# Redesigning an antibody against a cupin domain, swap by swap

The target is a cupin domain-containing protein from Alphaproteobacteria. Cupins are small proteins built around a barrel of β-strands. The binder is an antibody Fv, a heavy and a light variable domain.

Target sequence: MVVASRSGAKLNMNIAALKEKLAADGFREIDVLEWEADRFNETHSHPYTARAYILSGTLTVDCGTEATTCGKGDEFTLEPNIPHTERAGPEGVKFVFGIKR

Starting antibody: VH: DVQLQESGPSLVKPSQTLSLTCSVTGDSVSKNIWSWIRKFPGNRLEYMGYVDYAGYAFYNPSLKSRISITRDTSKNQYYLDLNSVTTEDTATYYCANLNLGYWGQGTLVTVSA VL: DIVLTQSPATLSVTPGNSVSLSCRASQSVGNYLHWYQQKSHESPRLLIKAASQRVSGIPSRFSGSGSGTDFTLSINSVETEDFGMYFCQQSKSVLPTFGGGTKLEIK

Backbone model:
């Protein structure tokens, strides 16, 4: 299931620190992605766990049974093998992303 | 503007592997989802599979045992390998980004003895 | 697999007249239904995404409607450059599928 969480403490939006946190949590293929306003990725699925930290804009992940919208400072995690769509908000989205196999 | 261009052989013998390259300009292969689609004689379109922005590939179950889709982010290219081809694999092969509606020009591959 | 059935298979029209092309899905695809035009020796060209959203640069004579299982592409006042094949494609499932196409030809 998609799990979105938001820290009550100030989130460190430093890209290097977020990459280190992903690596420490066992994630690999860590990169920064930036998608244009209103970008919509059609339904897809993958056998890895995906985790992202939103740096700016918004991202909506819709799993059919629920949709989660994440903005700056939010973390989301998507479990393996869940069909989903992705939509960037009207200002686009920038995020640090990693996968765990 | 995003552009995609297929390259590879136009003739492949039965039982061999069909290998095609898609060269992408105007976007990074590492930042999007990229597809292979083929059109058979008679205008039937078949979705073959994609490689995603993490490098994972999804395959049409009808091709799963024979197909491989990979990428090389340093060359901004992605690839199709289709093993053990038969004459029924004769088709025009397209690389595409379906999210944006961009398709390559297509390349006709004929499988013949 | 979600099967898309297009009708008619061939549609003959005199330029200036209007036509409607049908696409029916074997199960609901919501609005995840897209329309392409493909002329001879060309690659497919996206016309309509998400059932009704005309792509930038597509003439306003093209419009799409429908949701769920029944979809229509309408072409008002067909022009000579509109002749060719039209395909629907769904993106509701992880495996996209295409309709068999409708050939639009001069009467």
């Amino acid at each position: 299931m998609v799990v979105a969480s938001r820290s009550g403490a100030k989130l460190n939006m430093n890209i290097a620190a977020l990459k280190e946190k992903l690596a420490a949590d066992g994630f690999r293929e860590i990169d920064v992605l930036e998608w244009e306003a209103d970008r919509f990725n059609e339904t897809h699925s993958h056998p890895y766990t995906a985790r992202a930290y939103i740096l700016s804009g918004t991202l909506t992940v819709d799993c059919g049974t629920e949709a989660t919208t994440c903005g700056k400072g939010d973390e989301f995690t998507l479990e393996p093998n869940i069909p989903h769509t992705e939509r960037a908000g009207p200002e686009g989205v920038k995020f640090v992303f990693g996968i765990k196999r | 503007d995003v552009q995609l261009q297929e390259s590879g052989p136009s003739l492949v013998k039965p039982s061999q592997t069909l290998s095609l390259t898609c060269s992408v300009t105007g976007d990074s292969v590492s930042k999007n989802i990229w597809s292979w689609i083929r059109k058979f004689p008679g205008n039937r379109l078949e979705y073959m599979g994609y490689v995603d922005y993490a490098g994972y590939a999804f395959y049409n179950p009808s091709l799963k045992s024979r197909i491989s889709i990979t990428r090389d982010t340093s060359k901004n290219q992605y690839y199709l390998d289709l093993n053990s081809v038969t004459t029924e694999d004769t088709a025009t092969y397209y690389c595409a980004n379906l999210n944006l509606g961009y398709w390559g020009q297509g390349t006709l591959v004929t499988v013949s003895a | 697999d979600i099967v898309l059935t297009q009708s008619p298979a061939t549609l003959s029209v005199t330029p200036g007249n209007s036509v409607s092309l049908s696409c029916r899905a074997s199960q609901s695809v919501g609005n995840y239904l897209h329309w392409y035009q493909q002329k001879s020796h060309e690659s497919p060209r996206l016309l309509i995404k998400a059932a009704s959203q005309r792509v930038s640069g597509i003439p306003s004579r093209f419009s799409g409607s429908g949701s769920g299982t029944d979809f229509t592409l309408s072409i008002n006042s067909v022009e000579t450059e509109d002749f060719g094949m039209y395909f629907c494609q769904q993106s509701k499932s992880v495996l996209p599928t295409f309709g068999g196409g409708t050939k639009l030809e001069i009467k």

The site combines strand residues, including W35, R39, F40, N41, T85 and I99, with a loop running from E42 to Y48, plus P83 and R101. It offers greasy and aromatic surface, an acidic residue at E42, a basic one at R39, and exposed backbone.

Binder residues carry the prefix H: (heavy chain) or L: (light chain); target residues have none. Numbering runs sequentially along each chain, not by an antibody scheme. Every structure and every outcome below is computed; none has been measured.

Each round tries one or more swaps on the incumbent, the best design so far.

## Round 1: H:S30L + L:Y32N + L:S91Y

H:S30, in CDR-H1, only grazes target L33. L:Y32, in CDR-L1, lays its ring against F40 and T85. L:S91, in CDR-L3, hydrogen-bonds to E42, packs against it, and makes a backbone hydrogen bond to T43. The swaps bring in a greasy side chain, a small polar one and a large aromatic one.

Predicted binding is weaker, and the starting design remains the incumbent. H:L30 just grazes D31, and L:N32 has no lasting contact. L:Y91 packs on F40 and E42 and keeps the backbone bond to T43, but loses the hydrogen bond to E42. Losing the L:Y32 ring from F40 may contribute, though the three swaps cannot be separated.

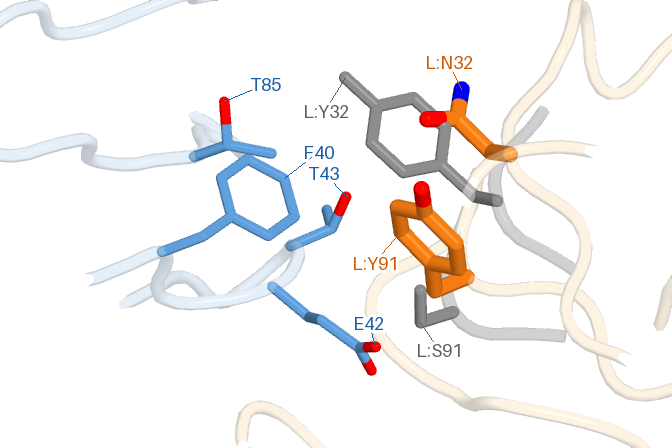
Close-up of L:S91Y and L:Y32N near target F40, E42, T43 and T85, with old side chains gray, new ones orange and target residues blue. Throughout, dashed lines are the polar contacts of just the one model drawn; only those that persist from model to model count as bonds in the text.

## Round 2: H:D52N + L:Y32F

H:D52, in CDR-H2, hydrogen-bonds to target Y48. L:Y32 again starts from its packing on F40 and T85. One swap removes a negative charge; the other removes only a hydroxyl.

Together they are predicted to be neutral, so the incumbent stays. H:N52 still hydrogen-bonds to Y48, and L:F32 still packs on F40 and T85. Elsewhere, H:K31 gains a salt bridge with D31 but loses its backbone bonds to W35 and R39, while H:I33 loses its packing on H44. A likely reading is that the ring at L:32 matters more than its hydroxyl.

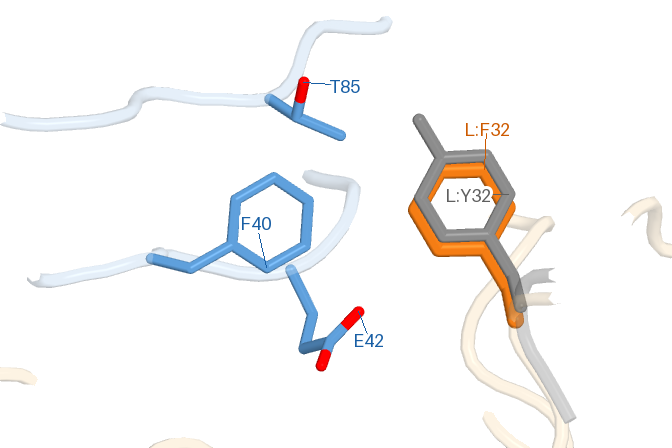
Close-up of L:Y32F beside target F40, E42 and T85.

## Round 3: H:K31R + H:Y50N + H:L100M

H:K31, in CDR-H1, packs on target L33 and makes backbone hydrogen bonds to W35 and R39. H:Y50, in CDR-H2, packs on H44 and hydrogen-bonds to the backbone of S45. H:L100, in CDR-H3, merely brushes E36.

The combination is predicted to strengthen binding and becomes the incumbent. H:R31 keeps the contacts of the lysine, as expected from another positively charged residue. H:N50 gives up the tyrosine's contacts entirely, and H:M100 still only brushes E36. The contacts therefore don't explain the gain, and no single swap can claim it.

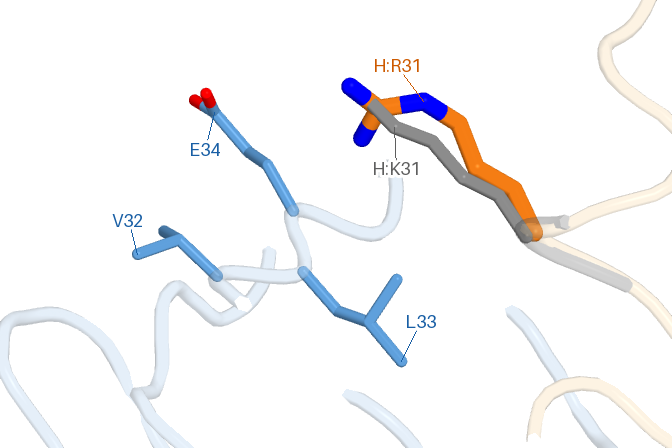
Close-up of H:K31R near target V32, L33 and E34.

## Round 4: L:S91R

The incumbent now carries H:R31, H:N50 and H:M100. This round returns to L:S91, which still hydrogen-bonds to and packs on target E42 while its backbone bonds to T43. Arginine is much longer and positively charged.

The swap is predicted to be beneficial, and L:R91 is carried forward. It forms a salt bridge with E42, keeps packing there, and retains the backbone bond to T43. L:H34 also begins to pack on E42. Opposite charge is the likely reason: arginine can pair with the acidic E42 in a way that serine cannot.

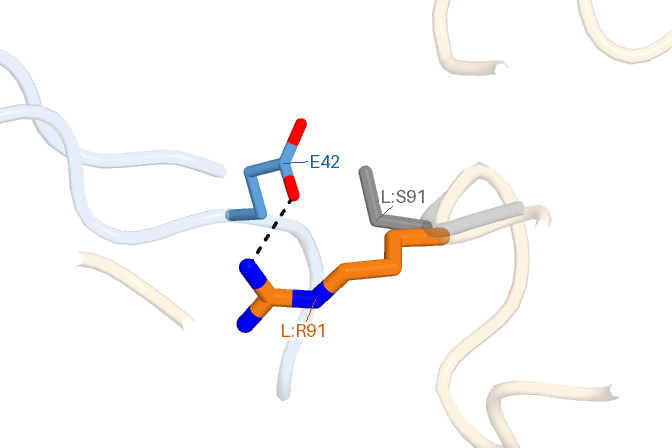
Close-up of L:S91R facing target E42.

## Round 5: H:R31W + H:N32W + H:D52Y

In the incumbent, the H:R31 side chain hydrogen-bonds to the backbone of target E34, while its own backbone bonds to W35 and R39. H:N32 sits lightly against R39 and N41. H:D52 hydrogen-bonds to Y48 and packs on it. All three positions receive large aromatic side chains.

Predicted binding is far weaker, and the incumbent is unchanged. The model cannot place the new antibody on the target with confidence, so there are no new contacts to interpret. Swapping three polar residues for bulky rings may simply be too much for this surface, but the round does not show which one does the damage.

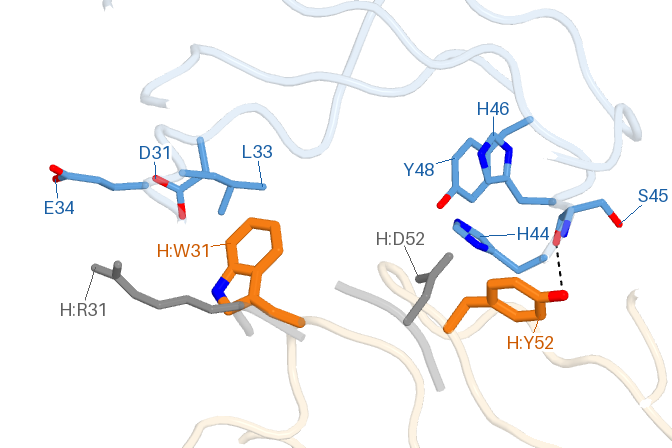
Close-up of H:R31W and H:D52Y in the region of target D31, L33, E34, H44, S45, H46 and Y48.

## Round 6: H:S30N + H:R31F + H:Y53R

H:S30 grazes target L33, and H:R31 makes the backbone-directed bonds just described. H:Y53, in CDR-H2, packs on L33, W35, E86 and F97 and hydrogen-bonds to E86. The swaps remove a positive charge at H:31 and introduce one at H:53.

This set is predicted to be strongly deleterious, so the incumbent holds. Again the binding arrangement is too uncertain to supply reliable contacts. One possible factor is the charge that H:R53 brings close to the greasy L33, W35 and F97, but the other two swaps may matter as much.

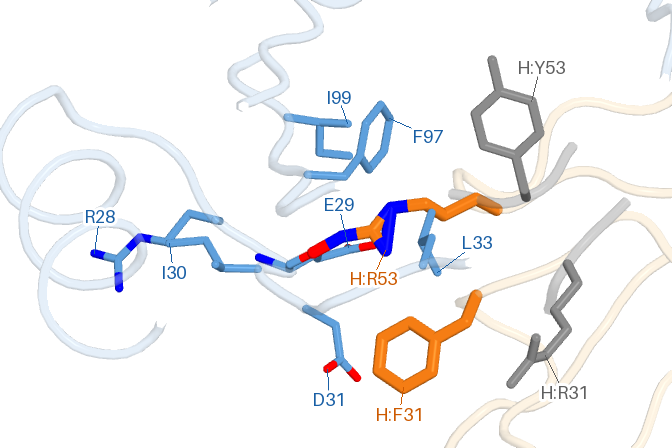
Close-up of H:Y53R and H:R31F around target R28, E29, I30, D31, L33, F97 and I99.

## Round 7: H:I33Q + H:Y53L + H:Y56F

H:I33, in CDR-H1, packs on target H44. H:Y53 has the broad contacts described above. H:Y56, in CDR-H2, packs on P47, Y48, I99 and R101. Here one greasy residue becomes polar, and two tyrosines lose their hydroxyls, one of them its ring as well.

Predicted binding is weaker, and the incumbent stays. H:Q33 only skims H44, and H:L53 keeps F97 alone. H:F56 retains all four of its partners. Bonds from the H:R31 backbone to W35 and from H:N99 to N41 also disappear. The weakened packing at H:33 may play a part, but the swaps are not isolated.

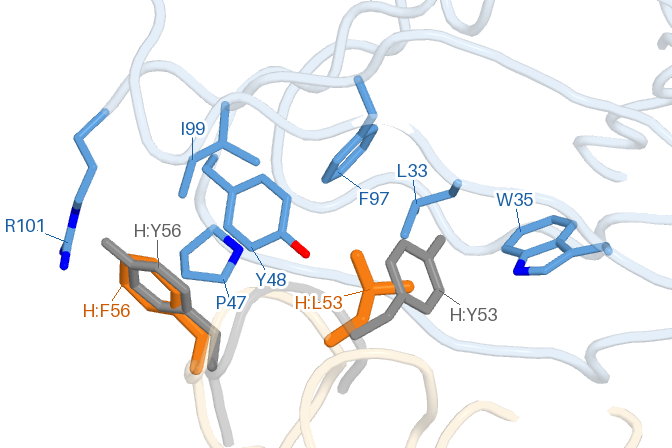
Close-up of H:Y53L and H:Y56F with target L33, W35, P47, Y48, F97, I99 and R101.

## Round 8: H:A54V

H:A54, in CDR-H2, packs on target Y48, F97 and I99. Valine is also greasy, but slightly larger.

Made alone, this swap is predicted to weaken binding greatly, and alanine stays in the incumbent. H:V54 touches the same three residues, so the change shows up next door: H:Y56 gains H46 but loses I99 and R101. The added bulk probably disturbs a tight fit.

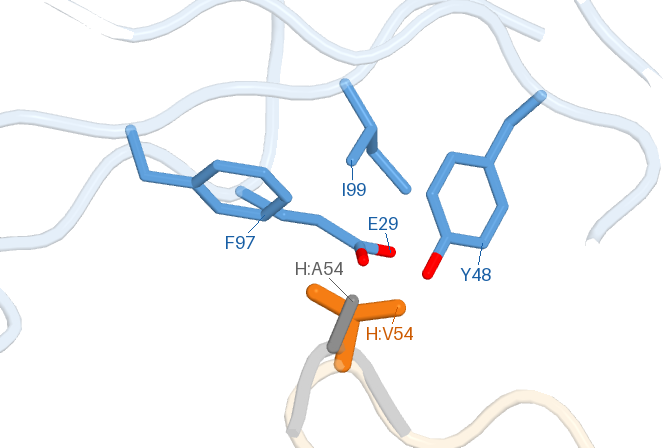
Close-up of H:A54V beside target E29, Y48, F97 and I99.

## Round 9: H:Y53L + H:G101S

H:Y53 still packs on target L33, W35, E86 and F97 and hydrogen-bonds to E86. H:G101, in CDR-H3, has no steady contact. Leucine is smaller and cannot make the tyrosine's hydrogen bond; serine adds a small polar group.

The pair is predicted to be beneficial, and both swaps enter the incumbent. Directly, H:L53 now only grazes W35, and H:S101 touches nothing steadily. H:R31 loses its bonds to E34 and W35, and H:N99 loses its bond to N41. Against those losses, H:L98 now packs on N41, E42 and H44. That new greasy packing may help compensate, though the two swaps cannot be told apart.

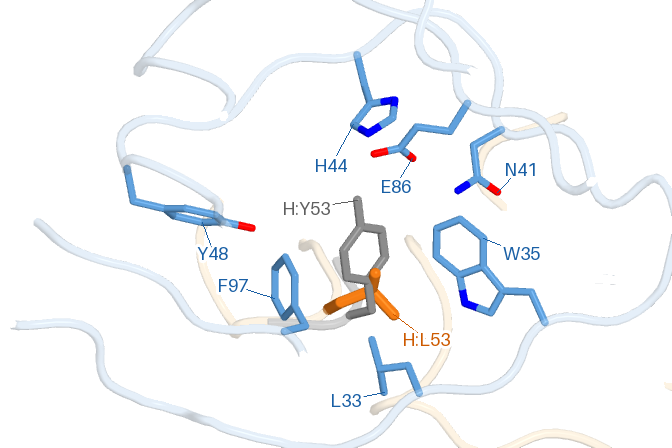
Close-up of H:Y53L near target L33, W35, N41, H44, Y48, E86 and F97.

## Round 10: H:Y56F + H:L98Q

H:Y56 packs on target P47, Y48, I99 and R101. H:L98, in CDR-H3, packs on N41, E42 and H44. The first swap removes a hydroxyl; the second turns a greasy side chain polar.

Predicted binding is weaker, leaving the incumbent in place. H:F56 keeps every partner. H:Q98 hydrogen-bonds to the backbone of E42 but no longer packs on H44, while H:N99 loses both its hydrogen bond to the E42 backbone and its packing there. The new polar contact may thus only replace an existing one.

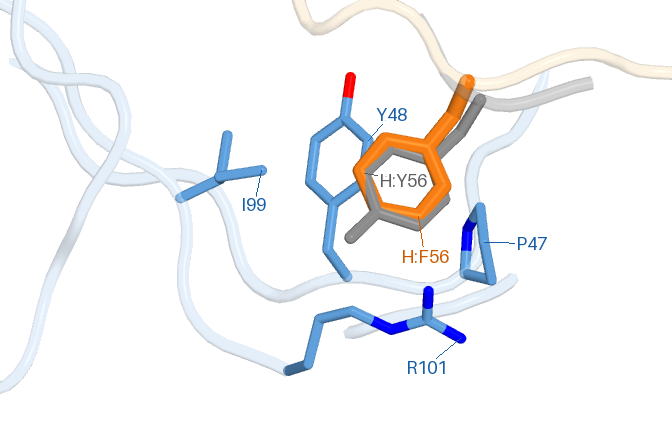
Close-up of H:Y56F against target P47, Y48, I99 and R101.

## Round 11: H:I33V + L:K92G

H:I33 packs on target H44, while L:K92, in CDR-L3, just reaches T43. Both swaps shorten the side chain, and glycine removes it altogether.

The pair is predicted to be deleterious, so neither swap is kept. H:V33 and L:G92 both lack steady contact with the target. Valine's smaller size plausibly costs the packing on H44, but the share due to L:K92G is unknown.

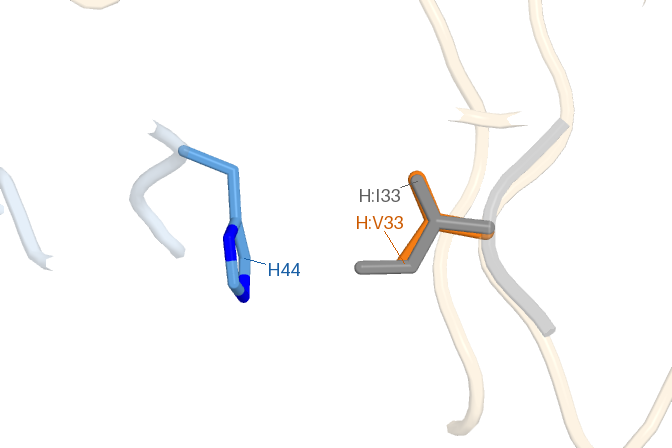
Close-up of H:I33V near target H44.

## Round 12: H:L98R + H:N99R + L:V94W

H:L98 packs on target N41, E42 and H44. Beside it, H:N99 hydrogen-bonds to the backbone of F40 and E42 and packs on E42. L:V94, in CDR-L3, packs on H44 and P83. The swaps introduce two long, charged side chains and a large aromatic one.

Predicted binding is much weaker, and the incumbent survives. No trustworthy placement emerges, so new contacts cannot be read. Three larger side chains may be hard to fit where the old ones already pack closely, even with acidic E42 nearby.

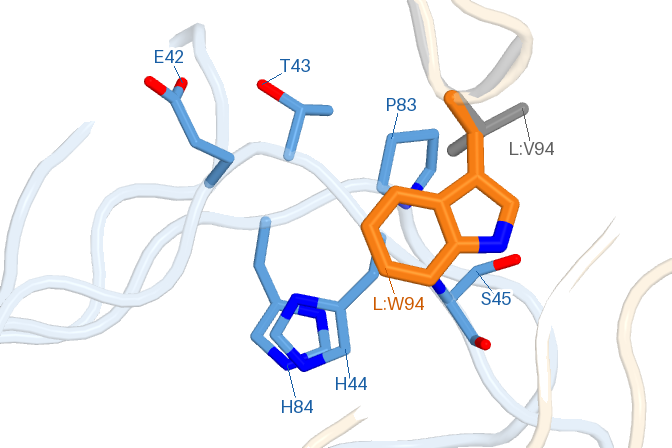
Close-up of L:V94W, laid onto the earlier design's pose, near target E42, T43, H44, S45, P83 and H84.

## Round 13: H:L53K

H:L53 just grazes target W35. Lysine is longer and carries a positive charge.

This lone swap is predicted to be strongly deleterious, and leucine stays. H:K53 actually packs on W35, so added contact does not bring better predicted binding. Placing a charge against greasy surface is a plausible cost, although the contacts alone don't prove it.

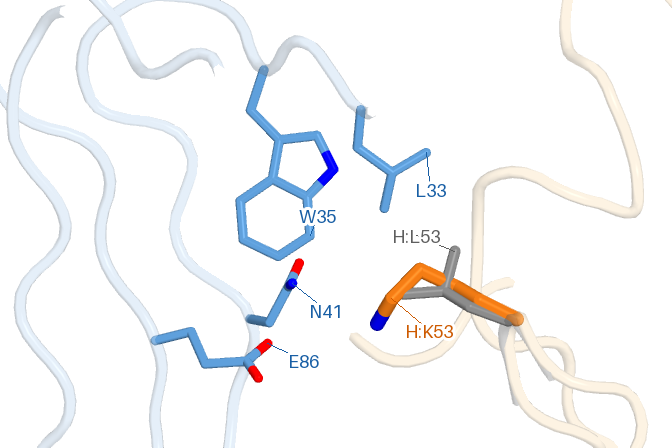
Close-up of H:L53K beside target L33, W35, N41 and E86.

## Round 14: H:N32V + H:Y56H + H:L98M

H:N32 hydrogen-bonds to target R39. H:Y56 packs on P47, Y48, I99 and R101, and H:L98 on N41, E42 and H44. The swaps bring a greasy residue, a smaller ring and a more flexible greasy chain.

Together they are predicted to weaken binding severely, and the incumbent stands. H:V32 only brushes R39, as it cannot make the side-chain hydrogen bond. H:H56 loses I99 and R101, and H:M98 loses N41. Several contacts shrink at once, so the blame cannot be assigned.

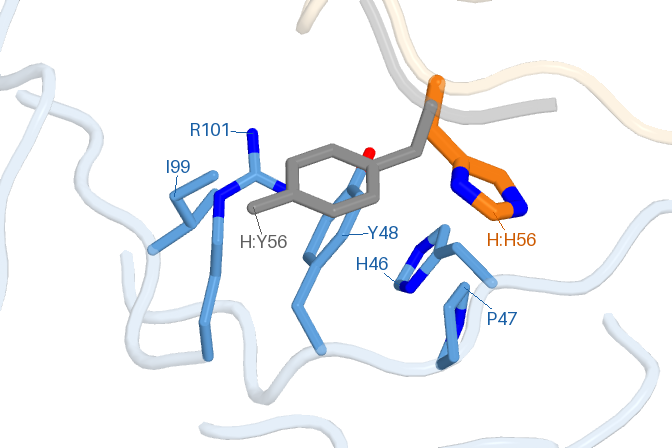
Close-up of H:Y56H near target H46, P47, Y48, I99 and R101.

## Round 15: H:N99S + L:K92W

H:N99 hydrogen-bonds to the backbone of target F40 and E42 and packs on E42. L:K92 lightly touches T43. One swap shortens a polar side chain; the other introduces a large ring.

Predicted binding is far weaker, and both swaps are dropped. H:S99 loses both hydrogen bonds and only skims E42, while L:W92 touches T43 no more firmly than lysine did. Serine's shorter reach is a likely contributor, but L:K92W may also do harm.

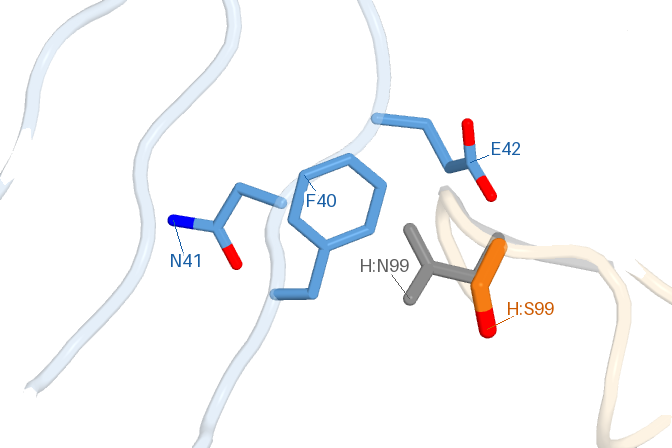
Close-up of H:N99S near target F40, N41 and E42.

## Round 16: H:N32K + H:L98N

H:N32 hydrogen-bonds to target R39, and H:L98 packs on N41, E42 and H44. The swaps add a positive charge at the first position and polarity at the second.

The result is predicted to be strongly deleterious, so the incumbent remains. H:K32 forms a salt bridge with E36 but also sits close to R39, which has the same charge. H:N98 hydrogen-bonds to the backbone of E42 and loses N41 and H44, while H:N99 loses its bonds to the backbone of F40 and E42. Repulsion from R39 may offset the new salt bridge.

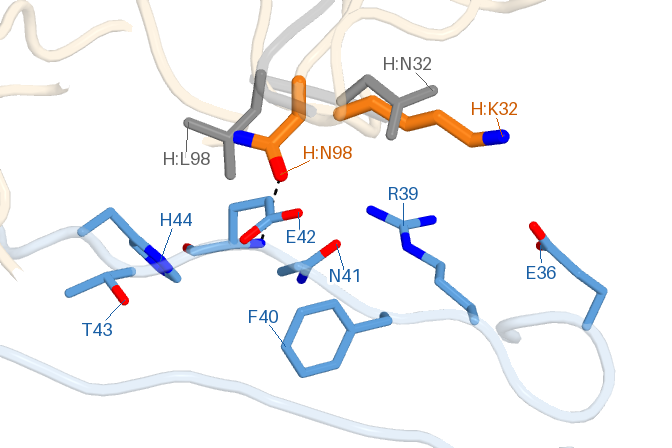
Close-up of H:L98N and H:N32K near target E36, R39, F40, N41, E42, T43 and H44.

## The final design

The overall best is the incumbent from round 9. It differs from the start by H:K31R, H:Y50N, H:Y53L, H:L100M, H:G101S and L:S91R, and its predicted binding is far stronger than the starting design's.

Final antibody: VH: DVQLQESGPSLVKPSQTLSLTCSVTGDSVSRNIWSWIRKFPGNRLEYMGNVDLAGYAFYNPSLKSRISITRDTSKNQYYLDLNSVTTEDTATYYCANLNMSYWGQGTLVTVSA VL: DIVLTQSPATLSVTPGNSVSLSCRASQSVGNYLHWYQQKSHESPRLLIKAASQRVSGIPSRFSGSGSGTDFTLSINSVETEDFGMYFCQQRKSVLPTFGGGTKLEIK

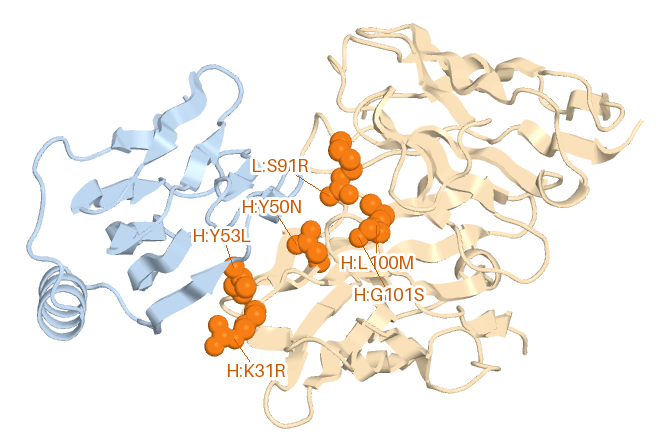
The whole final complex, with the target pale blue, the binder pale orange, and side chains that differ from the start shown as orange spheres.

## What this target wants from a binder

Around target E42, the predictions favor arginine at L:91, the clearest single gain. Its salt bridge is not a steady feature of the final model, but packing on E42 and the backbone bond to T43 persist. Beside it, asparagine at H:99 serves the backbone of F40 and E42; serine and arginine appear only in losing combinations.

Greasy side chains suit the surface around H44: leucine at H:98, isoleucine at H:33 and valine at L:94. Every alternative tried there loses, though always alongside other swaps. At H:32, asparagine bonds to R39, and the predictions give no support to greasy, bulky or positively charged replacements.

Near Y48 and I99, keep H:54 small: valine fails there on its own. An aromatic ring at H:56 retains the packing on P47, Y48, I99 and R101, whereas histidine loses part of it. At H:53, leucine is favored in company with H:G101S, and lysine alone is clearly disfavored. At L:32, phenylalanine looks as acceptable as tyrosine.

The gain that includes H:K31R, H:Y50N and H:L100M remains unexplained by contacts, so it is best treated as a package. Above all, the predictions favor matching charge at E42, preserving close greasy packing, and avoiding bulk or charge where the fit is already tight.